Researcher: The target is thioredoxin from Bacillota, with this sequence: MSELIQEIIGEEEFNNALSGDMPVVVDFWATWCGPCRMQAPILEEFAKEAQGKAKVVKVDVDENEAIAAKYNIMSIPTLMVFKNGESAEKSVGLTSAAKLSEMVLKHV

The starting minibinder is: EYEKFRKMMRDPGLRKEAIHLIKRESKRIVRENRDVMLPEDEELANDFYDQLEEFLETVDEMTDEEQERKIRWLIRQLERLERRLERRRRQ

Structure prediction before any mutation:
């Protein structure tokens, strides 16, 4: 269910989502992005498996231009992993379930 | 100035023409700045070209809103690429 994945609206909500001890996976996406639709089910399955170990959030780049600009997002989909409020991993393009797990769990 | 593209975004009948013009402008920017480009800049430009080709192949399957948002995104990325290369030239 998408209820495990928070949709970010604005920088305050984004910064709050990055707080805490758990790694946070951020999916930068947009409605017009075909490969982003393929990424979505991979993220939902990961979010179920990683409850209590990692957070997953989504940032629509059309609705969050300031955040996308801050992290220099120039292609989507892009996944980033944050740990302790700092960027730790970045994957541009459709990211496989195996690569997603590898990127995130080494920061758990 | 990108005002020309903004006016074309408002007219659904001009979407393919806007895509072609964005492609032409991107090629001009790369050609004029080739001397300062690094490998990562070339990769970004190639990714940009791939996005434009995919867009031309899929535009008729997209809603008018989706087309407008993607064109707006692409124009922003082109502006960012131009500014990035300008900073390299300044250094």
């Amino acid at each position: 269910m998408s209820e495990l994945i928070q949709e970010i609206i604005g920088e305050e909500e984004f910064n709050n989502a990055l707080s805490g001890d758990m790694p946070v996976v951020v999916d930068f996406w947009a409605t017009w992005c075909g490969p982003c639709r393929m990424q979505a089910p991979i993220l939902e399955e990961f979010a179920k498996e990683a409850q209590g170990k990692a957070k997953v959030v989504k940032v629509d780049v059309d609705e969050n231009e300031a955040i996308a600009a801050k992290y220099n997002i120039m292609s989507i989909p892009t996944l980033m992993v944050f740990k302790n409020g700092e960027s730790a991993e970045k994957s541009v393009g459709l990211t496989s379930a195996a690569k997603l797990s590898e990127m995130v769990l080494k920061h758990v | 100035e990108y005002e020309k593209f903004r006016k074309m975004m408002r007219d659904p009948g001009l979407r393919k023409e806007a895509i072609h013009l964005i492609k032409r402008e991107s090629k001009r920017i790369v050609r004029e700045n080739r001397d300062v480009m690094l490998p990562e800049d070339e990769e970004l430009a190639n990714d940009f070209y791939d996005q434009l080709e995919e867009f031309l192949e899929t535009v008729d399957e997209m809603t008018d809103e989706e087309q407008e948002r993607k064109i707006r995104w692409l124009i922003r990325q082109l502006e960012r690429l131009e500014r990035r290369l300008e900073r390299r030239r300044r250094q």

Modeller: All structures and effects on binding discussed here are computed predictions, not measurements.

Researcher: Binder R69, in helix 4, rests against target D62. Does R69I give the target a stronger partner than the starting design?

Modeller: No, a weaker one is predicted. The variant has no reliable bound pose. Isoleucine removes a positive charge beside an acidic target residue, which may explain the loss.

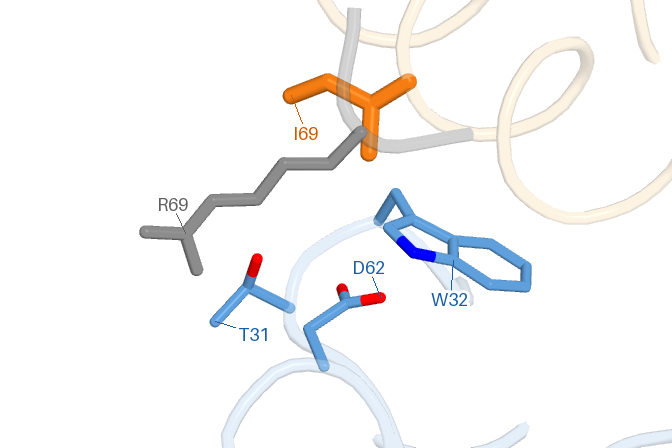
R69I is shown near target T31, W32 and D62, with the old side chain gray, the new one orange and target residues blue. The close-ups each come from a single predicted structure, whose polar contacts are dashed; the text counts only contacts that most of the models share.

Researcher: Binder E54, in helix 3, only grazes target P35. Where does E54T stand relative to the running best?

Modeller: Behind it in predicted binding, with no dependable placement on the target. So faint a contact hardly explains this, though the lost negative charge might matter.

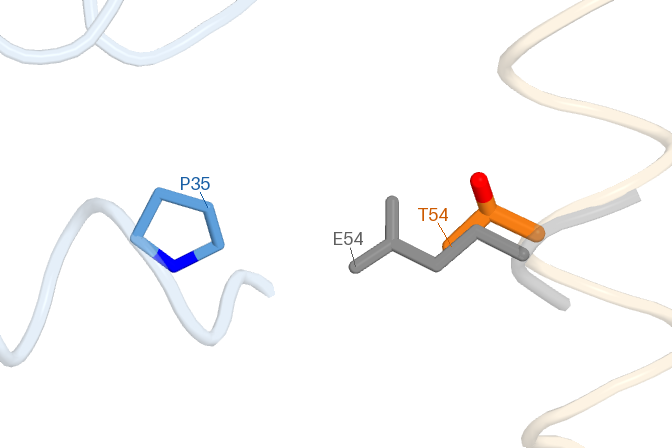
E54T is shown with target P35.

Researcher: E54D/R76M changes that same residue along with binder R76, which forms a salt bridge from helix 4 to target E65. Does the pair help, hurt or make no difference?

Modeller: It hurts predicted binding, and the pose becomes uncertain. Methionine cannot keep the salt bridge, but this variant alone cannot separate the two substitutions.

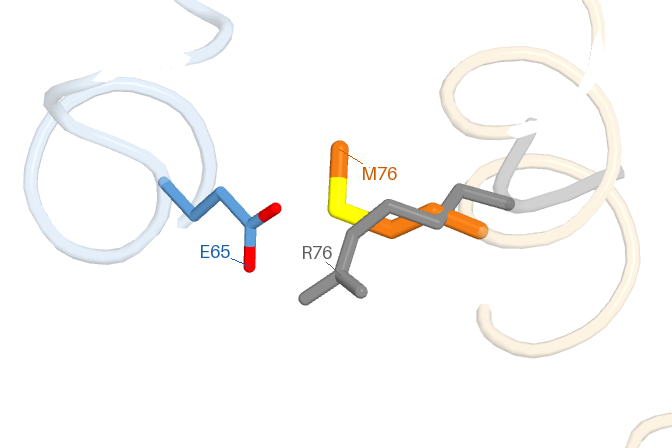
R76M is shown with target E65.

Researcher: Does R69V, at the binder position touching target D62, retain, exceed or fall short of the running best's binding?

Modeller: It is predicted to fall short, and no new contacts can be trusted. Like isoleucine, valine is branched and nonpolar, probably a poor match for aspartate.

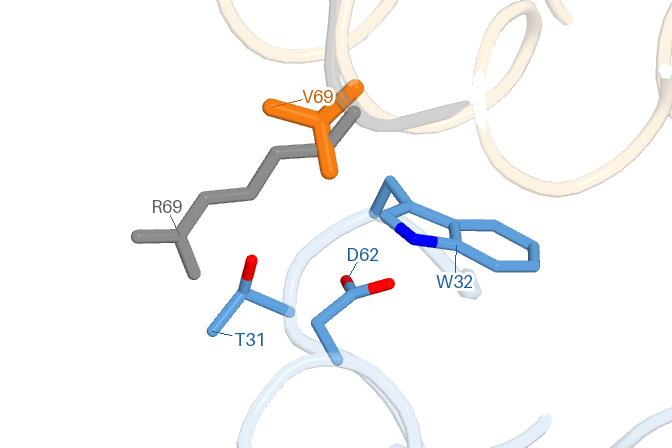
R69V is shown with target T31, W32 and D62.

Researcher: Does R69Y, putting an aromatic ring at that position, make a stronger partner?

Modeller: No, a weaker one is expected, without a convincing pose. Tyrosine offers bulk and a hydroxyl group, but these apparently cannot replace arginine's charge.

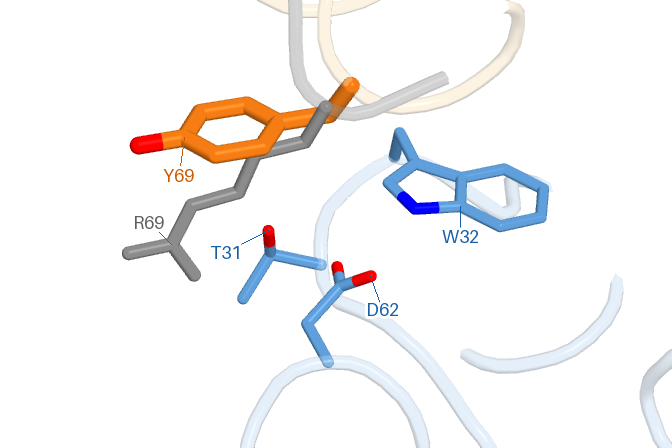
R69Y is shown with target T31, W32 and D62.

Researcher: Binder W73, in helix 4, nestles against target W32, V61, I73, M74 and I76. Where does W73Y stand?

Modeller: Behind the running best, by prediction, and its placement is unresolved. The smaller, more polar tyrosine probably covers this hydrophobic patch less completely than tryptophan's fused rings.

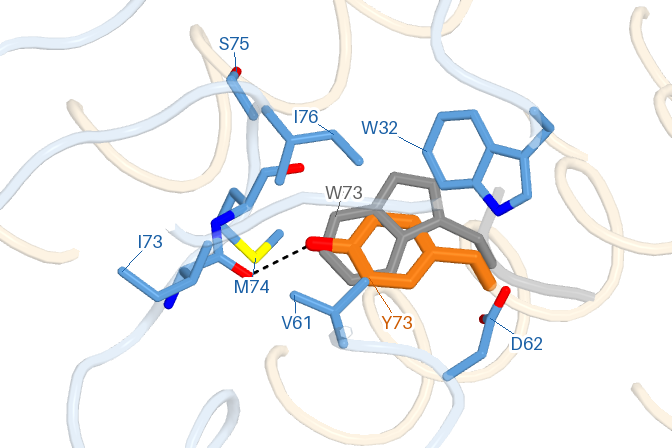
W73Y is shown with target W32, V61, D62, I73, M74, S75 and I76.

Researcher: How do you rate R76Q, which replaces the binder arginine paired with target E65?

Modeller: It hurts modelled binding, leaving no clear bound arrangement. Glutamine can form hydrogen bonds but, like methionine, is uncharged, which suggests that the charge pairing matters.

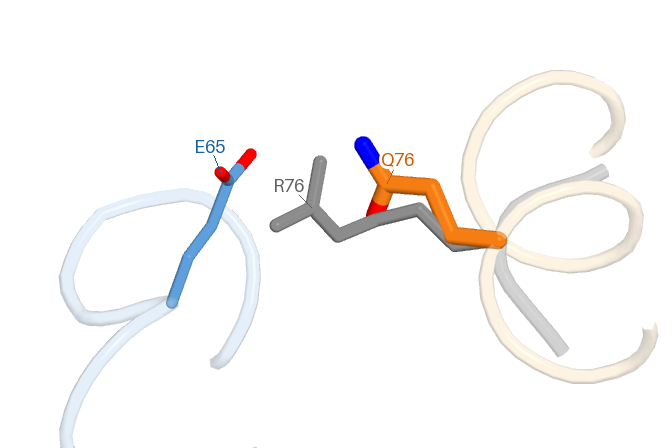
R76Q is shown with target E65.

Researcher: R69T puts a small polar residue at the binder position facing target D62. Does it retain the running best's binding?

Modeller: It falls short in the prediction, again without a trustworthy pose. Threonine shares the lack of positive charge that may hold back isoleucine, valine and tyrosine here.

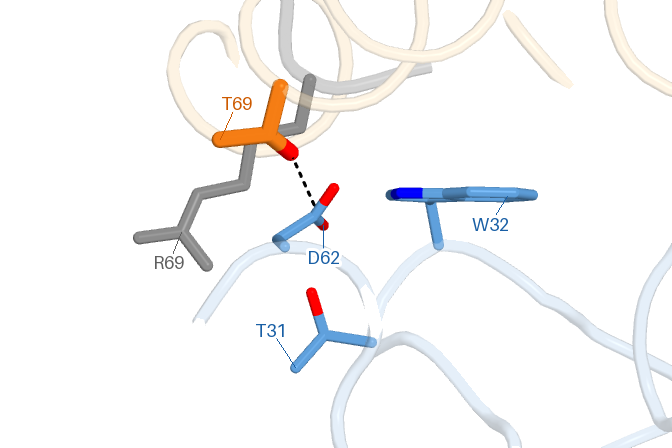
R69T is shown with target T31, W32 and D62.

Researcher: Does E54D alone, shortening the binder side chain that brushes target P35, make a stronger partner?

Modeller: No, an equivalent one is predicted, so the starting design remains the running best. D54 has no persistent target contact. Since aspartate is tolerated and threonine is not, charge may matter more than touching P35. This also points to R76M as the likely liability in the earlier pair.

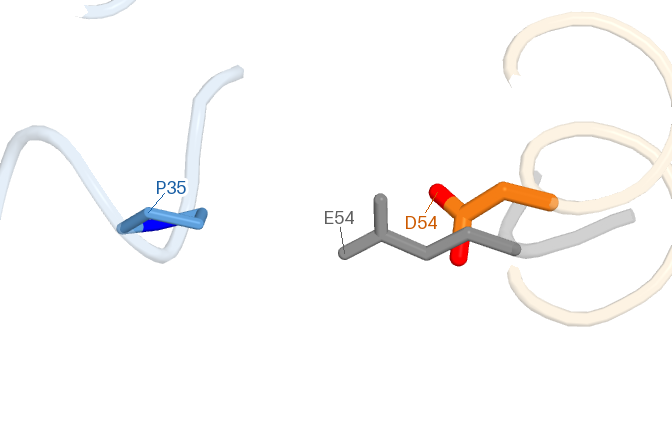
E54D is shown with target P35.

Researcher: Binder T58, in helix 3, makes no lasting contact with the target. Where does T58E stand?

Modeller: Far ahead in predicted binding, and it becomes the running best. E58 only skims target P35, which does not explain so large a gain. Glutamate suits a helix better than threonine and adds a charge, so it may steady helix 3 or shift how the binder docks.

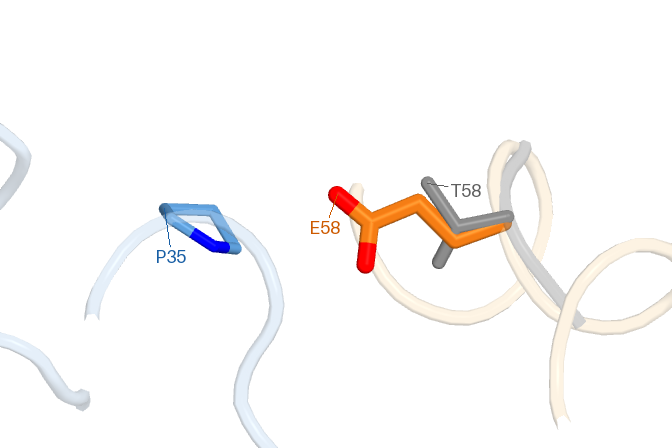
T58E is shown with target P35, with the old binder superimposed on the new pose.

Researcher: Binder K70, in helix 4, lies against target W32. With T58E in place, does K70F help, hurt or make no difference?

Modeller: It helps predicted binding and is carried forward. F70 still meets W32, and an aromatic ring plausibly fits that tryptophan better than a flexible, charged lysine. Elsewhere, binder F55 gains packing against target W32, C33 and P35. The hydrogen bond from binder Q51 to target S75 is lost, as is the salt bridge from binder E66 to target R37, so better packing seems to outweigh those polar contacts.

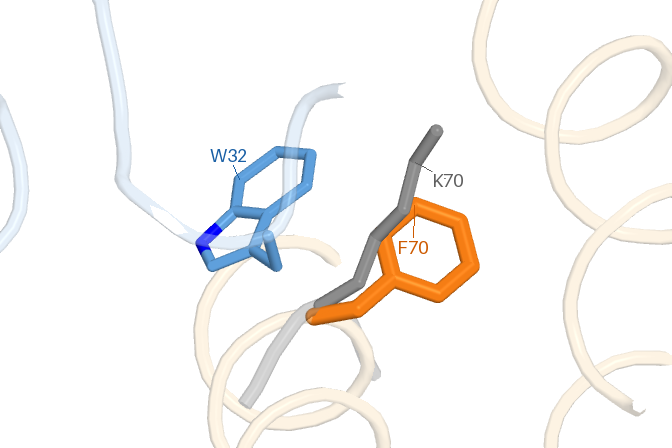
K70F is shown with target W32.

Researcher: Binder R69 now touches target W32 and forms a salt bridge with D62. Does R69K retain, exceed or fall short of the running best's binding?

Modeller: It is predicted to retain it, and arginine stays. K69 leans on target D62 without the salt bridge, while binder M62, in a loop, gains contact with W32. Lysine's tolerance fits a preference for positive charge, although the uncharged substitutions belong to a different background, the starting design.

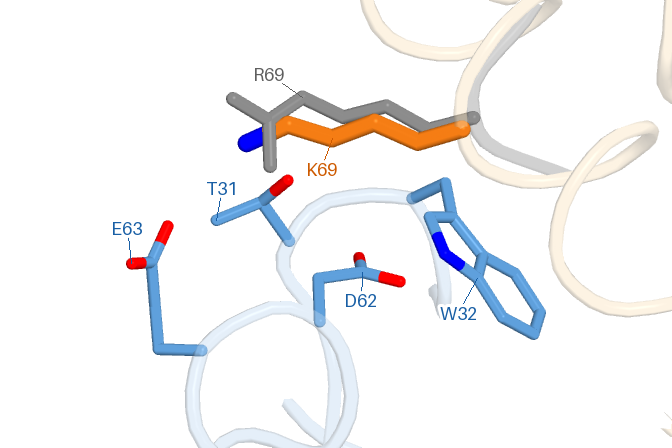
R69K is shown with target T31, W32, D62 and E63.

Researcher: Binder K27, in helix 2, has no regular contact with the target. Does K27R make a stronger partner?

Modeller: No, an equivalent one by computation, and it is not kept. R27 also stays off the interface, where exchanging similar charges probably changes little.

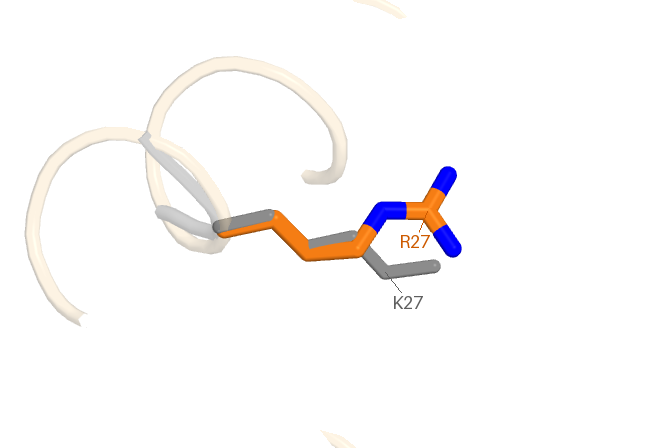
K27R is shown with no target residue near enough to draw.

Researcher: Binder D47, in helix 3, now touches target V92. Binder Q77, in helix 4, lies against target M74 and hydrogen bonds to the backbone of target I73. Where does D47E/Q77N stand?

Modeller: Ahead in predicted binding, so both substitutions join the running best. E47 keeps the V92 contact and adds a salt bridge to target K90. N77 stays against M74 and hydrogen bonds to that residue's backbone instead. Binder Q51 regains its bond to target S75, while binder F48 loses contact with M74. The longer acid may reach K90 more easily, and the shorter amide may fit the loop better, but neither can be credited alone.

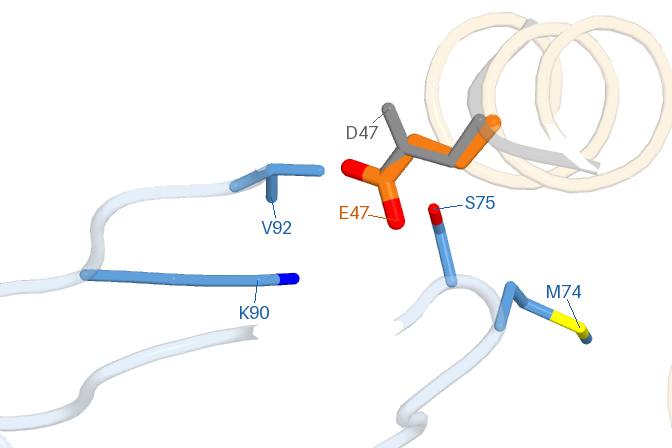
D47E is shown with target M74, S75, K90 and V92.

Researcher: Binder E66, in helix 4, sits against target W32. How do you rate E66L?

Modeller: Neutral for predicted binding, so glutamate stays. L66 touches target T31 as well as W32, but the added nonpolar contact apparently brings no net benefit.

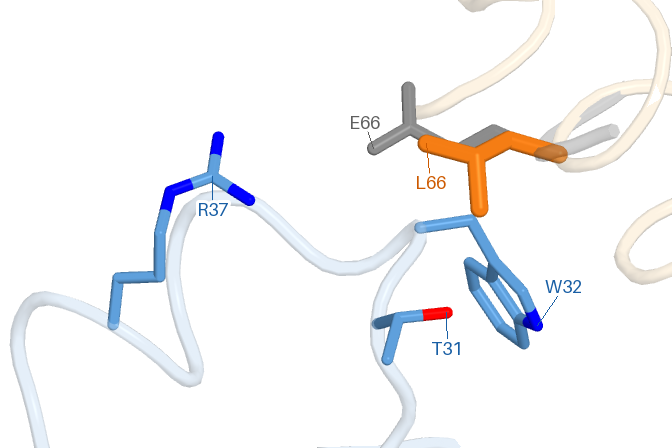
E66L is shown with target T31, W32 and R37.

Researcher: Binder E68, also in helix 4, has no sustained target contact. Does E68R retain, exceed or fall short of the running best's binding?

Modeller: It is expected to retain it, and is not adopted. R68 does not engage the target either, which probably explains why reversing the charge matters so little.

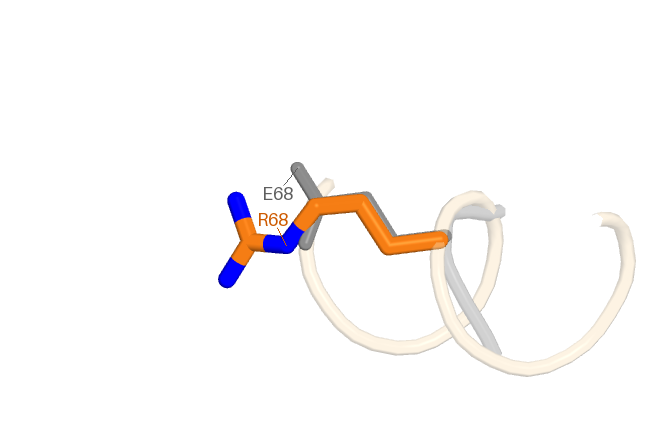
E68R is shown with no target residue near enough to draw.

Researcher: Which design is best overall?

Modeller: The one carrying D47E/T58E/K70F/Q77N, predicted to bind far better than the start, with a confidently modelled interface: EYEKFRKMMRDPGLRKEAIHLIKRESKRIVRENRDVMLPEDEELANEFYDQLEEFLEEVDEMTDEEQERFIRWLIRNLERLERRLERRRRQ

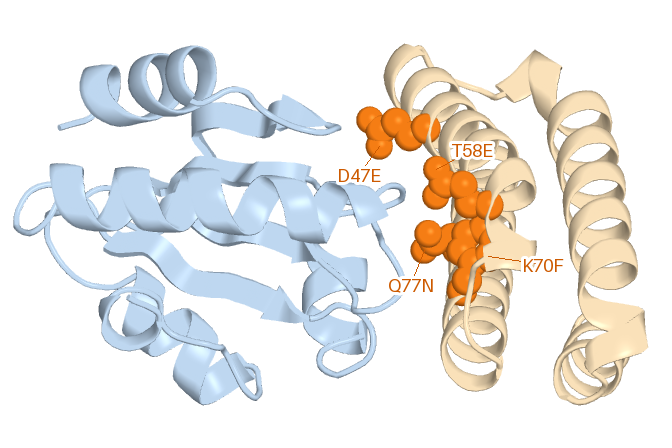
The final complex is shown with the target pale blue, the binder pale orange and side chains that differ from the start as orange spheres.

Researcher: What does this target want from a binder?

Modeller: The predictions favor an aromatic core supplied by helices 3 and 4. Binder W73 covers the target's hydrophobic patch of W32, V61, I73, M74 and I76. Binder F70 and F55 also meet W32, with F55 extending to target C33 and P35.

Around that core, they favor complementary charges: binder R69 against target D62 and E63, and binder R76 against target E65. Binder E47, reaching target K90, is favored together with binder N77, bonding to the backbone of target M74. Binder Q51 and R80 add hydrogen bonds along that same target loop, though no substitution tests them. Glutamate at binder position 58 is strongly favored, for reasons its contacts leave unclear.

On the binder, the predictions argue against uncharged residues at 69 or 76, tyrosine at 73, and threonine in place of an acid at 54. They show no gain from leucine at 66, or from arginine away from the interface at 27 or 68.